# Tracing substitutions in a minibinder against a phage tail protein

The target is a phage tail protein from Pseudomonas protegens.

Target sequence: MADRYYLEVAEDSRVLFRFDNVVNRGSIPDSAKPVSPEVFAKTLERREGVPYLLEDGSIEFKLLSGMTPDERQARMERAWRDNELLRTGGLRDRHRDEAEIGIASTLSDDQYSELLGYIQALRAWPQSEYFPLIEHRPAPPFWLAEQTQ

Starting minibinder sequence: SPKRAVKRAYRKGKSLSEAIDIALKYLKENGLDTEENIAFVDIFASNYYNAMDYYGYDGPFDDDDQ

Predicted complex (target, then binder):
């Protein structure tokens, strides 16, 4: 008998994955447990914490001591910084390639200097006393911020 | 794609609620906001955010988009 809704849970009952047999675009693991539509919907509520499937079949959202919202914010902020380093690294490498082969530079000398300063600030960002507060991120040069619209 | 929108939102430090709203807006703007796609976005975003928090990567289960 095929159920529509399944949850994959950890040994401590933390909900790890939600599967809807109708819309799922991958296989549902044999270890996943069938659940009612009401239980499944509860795990999708937009609220703080991580859902746990309790022994009575209900869902409880808990803030993890090792997985607090602050720790999640720090992980997300490192990911943002890493993506910015990839983007700006590409621009730096392009400028270096253009100079090496002697073609017209996409960036002016001043823009390139500003880019290098921004890259350095990004590398130092996780060591800032303000990390991971988004409002204190290194500010990109104006010309770079305009390009990201 | 709605998957990419969710992943991008995660990298930009957006909340799960914001990521879902962004992906749903993408669906609406492109005429792709079917019940199936809306449910998929809700489930995918919730799974992705939790997997990134729990594992540090998007988890041990393949998706068919690969």

Every structure and binding effect described here is predicted by computation rather than measured.

## 1. N50A

N50A is predicted to be beneficial. In the binder's third helix, N50 hydrogen-bonds to target R14 and the backbone of V15 and L16. Alanine instead rests against target L16, while binder Y55 gains contact with that leucine and binder D53 with target M67. A small nonpolar group may fit here better than an amide. This mutant becomes the parent, the design on which further substitutions are made.

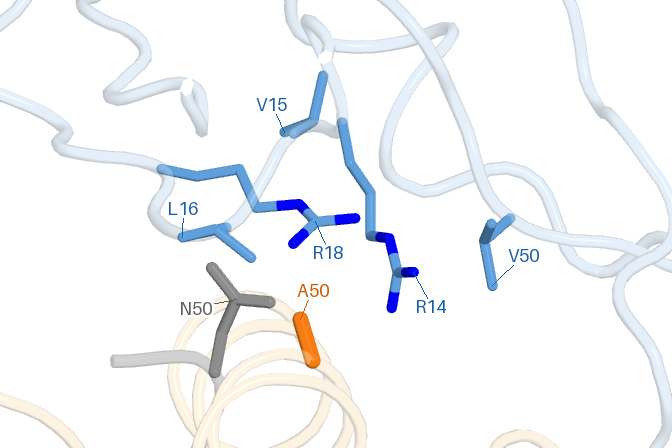
N50A beside target R14, V15 and L16, with the old side chain gray, the new one orange and target residues blue. These views use one predicted model apiece and draw its polar contacts as dashes; only those that persist from model to model count as bonds in the text.

## 2. A51S

With A51S, predicted binding is weaker. Both side chains touch target F17, but binder Y10, R11 and M52 lose contact with target M76. The local contacts do not explain that distant loss. The parent stands.

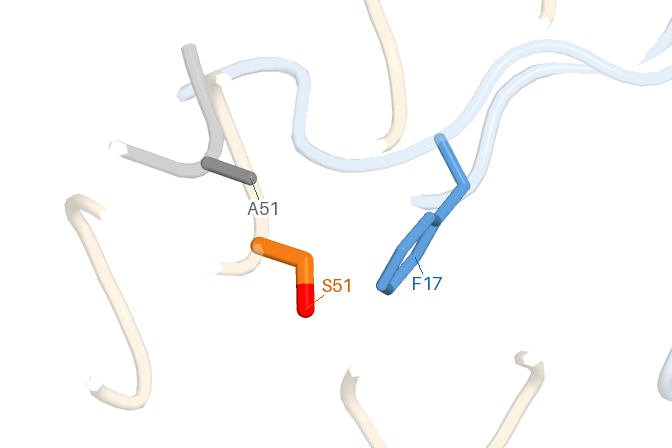
A51S next to target F17.

## 3. G59R

G59R is predicted to be neutral and is not kept. The loop glycine only grazes target F17, and arginine finds no lasting partner here. The binder shifts, separating its M52 from target M76 and its F61 from target E8 and P29, at no evident net cost.

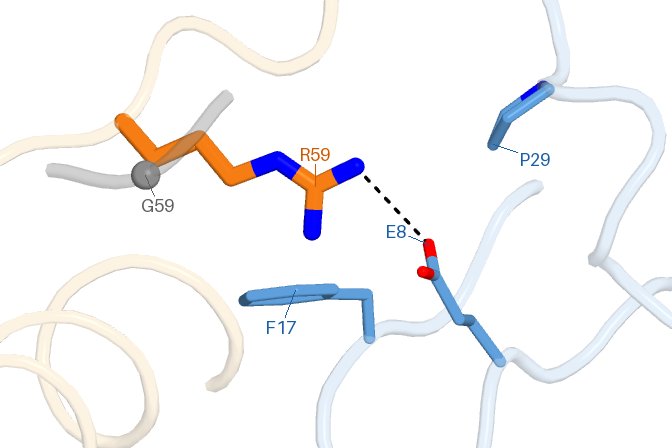
G59R near target E8, F17 and P29, with the old binder overlaid on the new pose.

## 4. F40L

F40L, in the binder's third helix, leaves predicted binding about the same. Leucine meets target V23 as phenylalanine does, suggesting that either hydrophobic group serves. Binder E36 also reaches that valine, while contacts with target M67 and M76 lapse. The parent keeps F40.

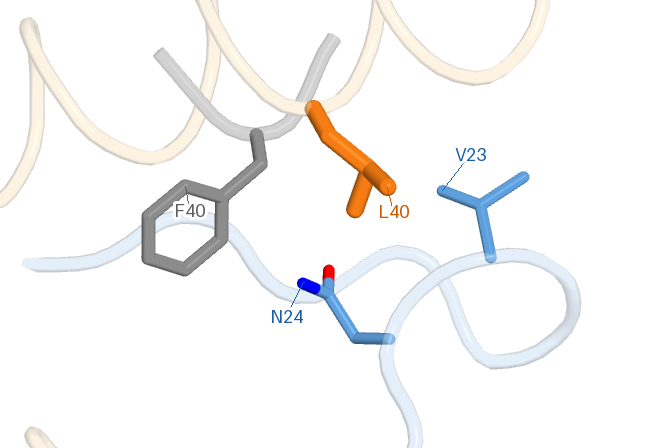
F40L beside target V23 and N24.

## 5. K14R + A50H

K14R + A50H is predicted to be strongly deleterious and is discarded. Binder loop position 14 loses its backbone hydrogen bond to target R72. Histidine trades alanine's contact with target L16 for a hydrogen bond to target R18 and packing against P51. Binder contacts with target R72 and M76 also disappear elsewhere. Histidine may be too bulky here, although neither substitution is tested alone.

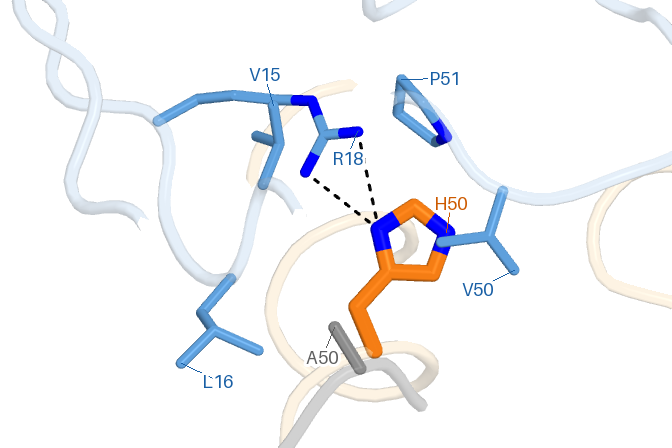
A50H among target L16, R18 and P51.

## 6. M52R + G56A

M52R + G56A weakens predicted binding, so the parent is retained. Binder M52 makes a nonpolar contact with target M76; arginine instead forms a salt bridge with target D82 but approaches the positive R81, which may offset the attraction. In the binder's loop, G56 brushes target R75, M76 and A79, whereas alanine brushes R78. The binder moves, and its Y10 and R11 lose contacts too.

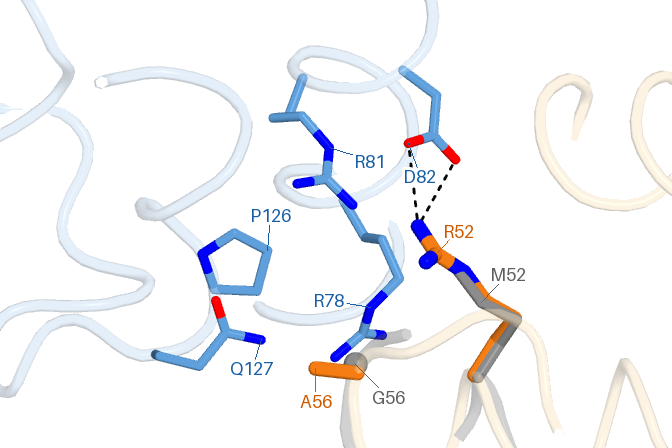
M52R + G56A near target R78, R81 and D82, with the old binder overlaid on the new pose.

## 7. A5L

The predicted effect of A5L is neutral. Neither residue at this first-helix position consistently touches the target, which probably explains the indifference, although binder D53 loses target M67. The substitution is left behind.

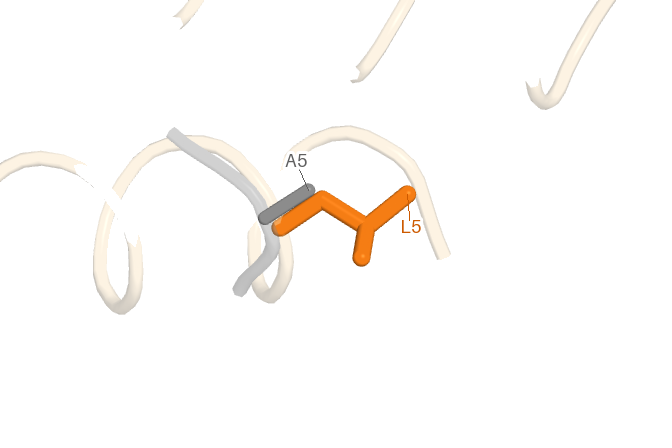
A5L, with no target residue near enough to draw.

## 8. A51W + Y54K

For A51W + Y54K, predicted binding is much weaker. In the parent, A51 touches target F17, while Y54 lies against target A10, R14 and L16 and hydrogen-bonds through its backbone to R75. The mutant cannot be placed reliably, so its contacts are unknown. Replacing an aromatic ring with a positive charge beside target R14 is plausibly costly, but the two substitutions cannot be separated. The pair is dropped.

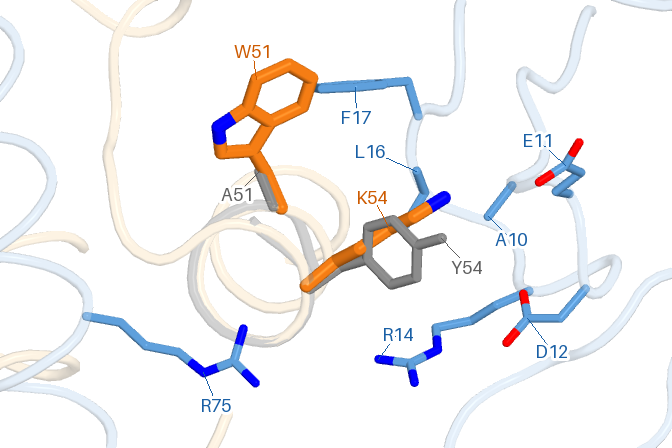
A51W + Y54K overlaid on the parent's pose, near target A10, R14, L16 and F17.

## 9. Y49E + Q66Y

Y49E + Q66Y is predicted to be deleterious. Binder Y49 leans on target R72, and glutamate keeps that contact while adding a salt bridge. Terminal position 66 has no stable partner either way. The pose changes: binder D53 switches its salt bridge from target R72 to R14, binder I20 leaves target R46, and binder P60 leaves target F17. Those losses may outweigh the new charge pairing. The parent stays.

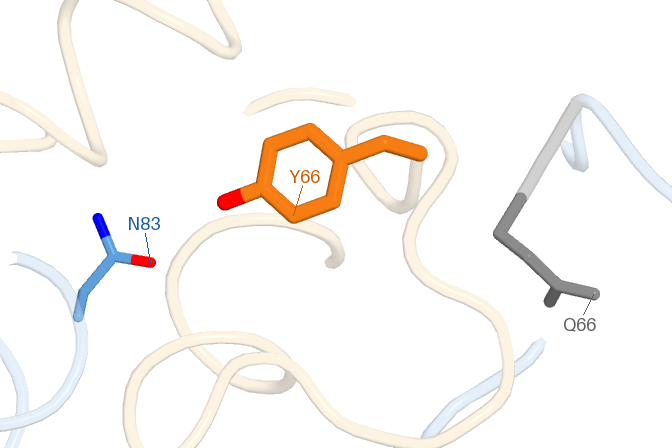
Q66Y near target N83, with the old binder overlaid on the new pose.

## 10. S46H + A51S

With S46H + A51S, predicted binding is stronger. In the third helix, histidine preserves serine's contact with target R18, and adds both packing against target L44 and a hydrogen bond to its backbone. Binder position 51 still touches target F17. Because A51S alone is predicted to weaken this same parent, the longer reach of histidine is the likely source of the gain. Both substitutions enter the new parent.

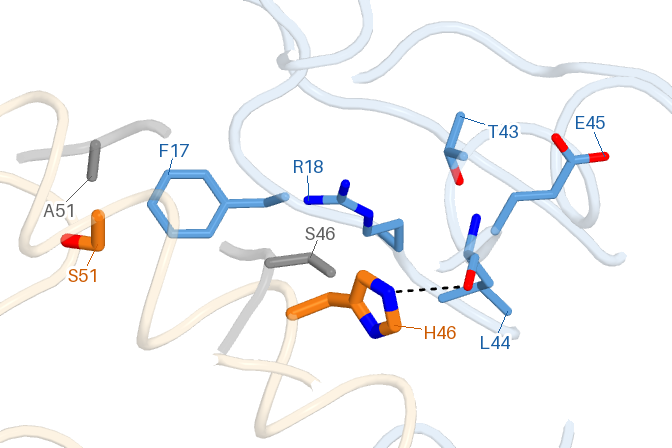
S46H + A51S with target F17, R18 and L44.

## 11. Y57F

Y57F makes essentially no difference to predicted binding and is not adopted. Without its hydroxyl, this binder loop residue no longer stays against target A79, suggesting that the contact contributes little.

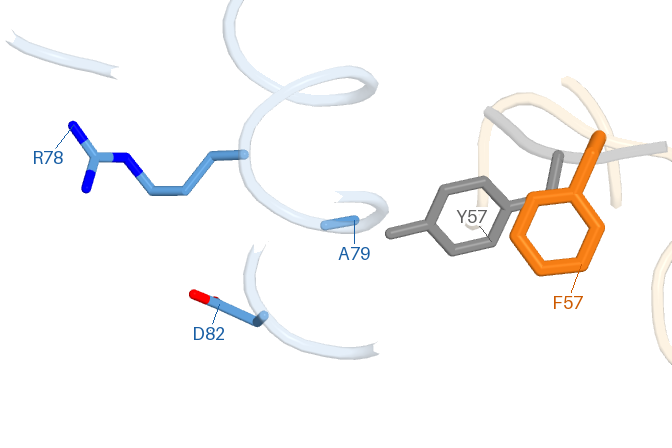
Y57F near target R78, A79 and D82.

## 12. F40S + I43F

F40S + I43F greatly weakens predicted binding. In the parent's third helix, F40 meets target R25, and I43 sits against target R18 and the target's own F40. No dependable pose emerges for the mutant. Serine removes nonpolar surface and phenylalanine may crowd the isoleucine's site; either could matter. Neither is retained.

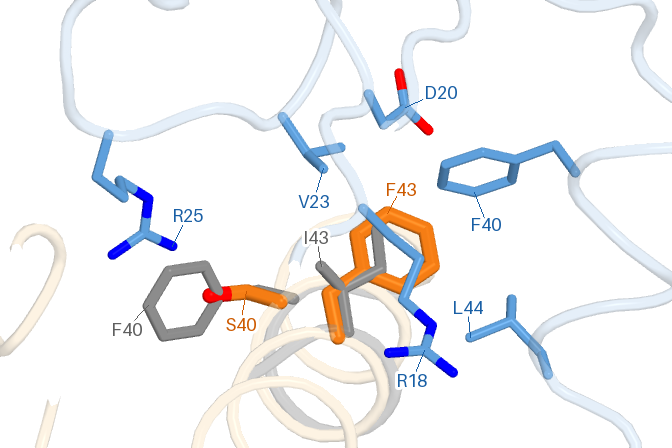
F40S + I43F overlaid on the parent's pose, near target R18, R25 and F40.

## 13. E36Y + N47V + Y54Q

E36Y + N47V + Y54Q is predicted to be severely deleterious, and the parent remains. Binder E36 touches target V23; binder N47 contacts target F17 and R18, hydrogen-bonding to the latter's backbone; binder Y54 covers target A10, R14, L16 and R75. Valine's side chain cannot hydrogen-bond, and glutamine lacks a broad ring. Both are plausible liabilities, but the mutant's placement is too uncertain to identify a cause.

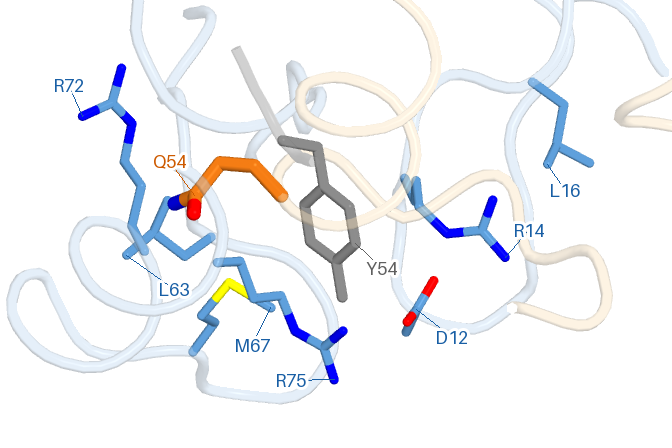
Y54Q with target R14, L16 and R75.

## 14. E36K + D53E

E36K + D53E is predicted to be neutral. Binder position 36 touches target V23 with either charge. At binder position 53, a backbone hydrogen bond to target R75 gives way to a salt bridge with target R14. The binder repositions and adds contacts with target R46 and D20, yet these bring no net benefit. The pair is not carried forward.

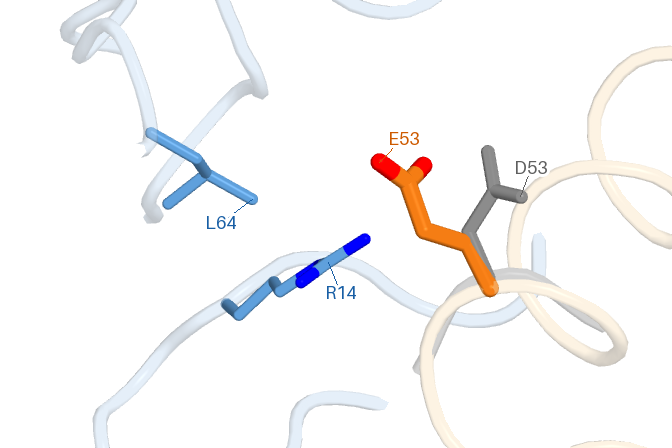
D53E near target R14 and L64, with the old binder overlaid on the new pose.

## 15. S17Q + D53E

Under S17Q + D53E, predicted binding is weaker. In the second helix, glutamine keeps serine's hydrogen bond to target R46 and also lies against it. Binder E53 again pairs with target R14. However, the pose shifts: binder I20 loses target R46, binder H46 loses its hydrogen bond to target L44, and binder N47 stops packing against target R18. The longer glutamine may displace the binder, though it is not tested alone. The parent is unchanged.

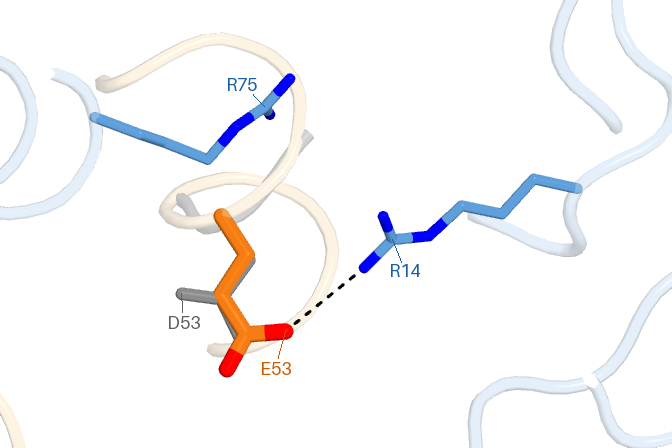
D53E near target R14 and R75, with the old binder overlaid on the new pose.

## 16. A5L + H46Y + S51Y

A5L + H46Y + S51Y makes predicted binding far weaker and is set aside. Binder position 5 still lacks a steady partner. Y46 retains histidine's contacts with target R18 and L44 and adds a hydrogen bond to the backbone of target E45. Binder Y51, like serine, touches target F17, while binder F61 loses target E8. These modest changes do not explain so large an effect.

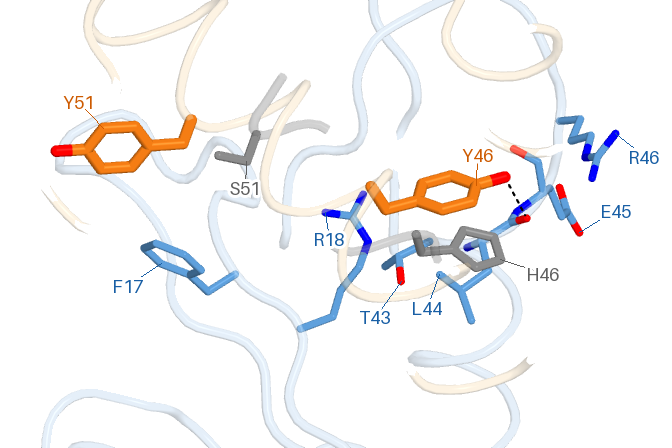
H46Y + S51Y among target F17, R18, L44 and E45.

## 17. K25E + S51W + G59R

K25E + S51W + G59R is predicted to be beneficial, and all three are kept. Binder position 25, in the second helix, has no consistent target contact before or after. Tryptophan settles against target L16, whereas serine touches F17. Unlike the disengaged glycine, R59 lies against target F17 and forms a salt bridge with E8. Binder I43 gains target V23 and L44, while binder E36, F40 and F61 lose contacts.

G59R alone is predicted to be neutral in an earlier parent, and W51 also appears in the deleterious mutant 8. Tryptophan and arginine may cooperate in covering the target's strands here, but no single substitution can be credited.

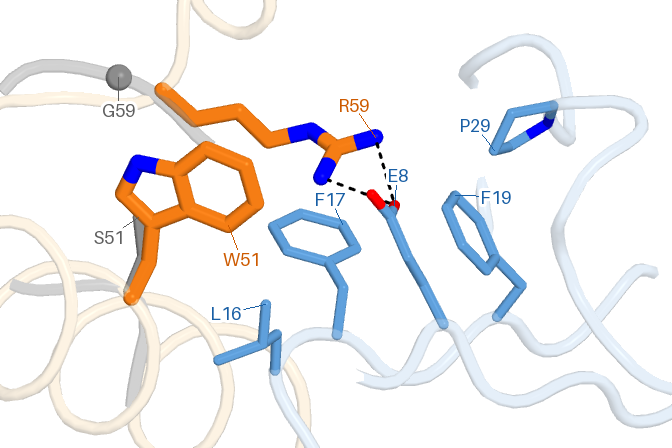
S51W + G59R near target E8, L16 and F17, with the old binder overlaid on the new pose.

## The resulting design and the target's preferences

Mutant 17 is the best design overall, with predicted binding far stronger than at the start. Relative to the starting sequence, it carries K25E + S46H + N50A + A51W + G59R.

Final sequence: SPKRAVKRAYRKGKSLSEAIDIALEYLKENGLDTEENIAFVDIFAHNYYAWMDYYGYDRPFDDDDQ

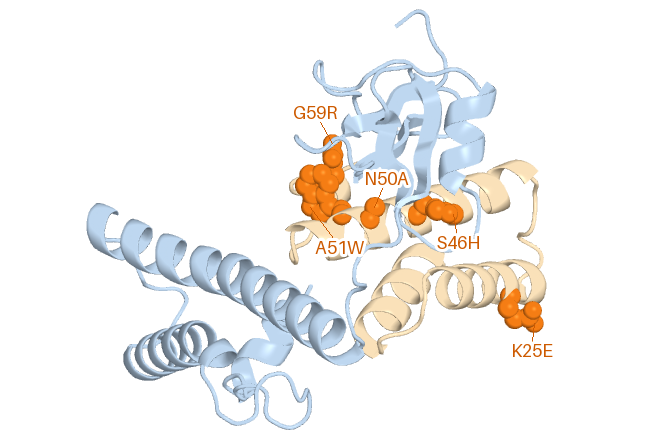
The final complex, with the target pale blue, the binder pale orange and side chains that differ from the start as orange spheres.

The predictions favor an interface carried by the binder's third helix. In the confidently modelled final complex, small A50 and aromatic W51, Y54 and Y55 gather around target L16. Nonpolar binder A39, F40 and I43 cover target V23, with I43 also reaching target F40 and L44. Binder H46 and N47 supply polar side chains that hydrogen-bond to the target backbone at L44 and R18, respectively.

On the flanks, the models favor complementary charges: binder R59 pairs with target E8, and binder D21 with target R46, supported by the binder's short polar S17 and hydrophobic I20.

The predictions argue against asparagine at binder position 50 and against A51S on its own. More tentatively, since the evidence comes from combined substitutions, they discourage replacing binder I43, N47 or Y54, or introducing Q17, Y46 or H50. They also discourage gaining a salt bridge at the expense of established packing.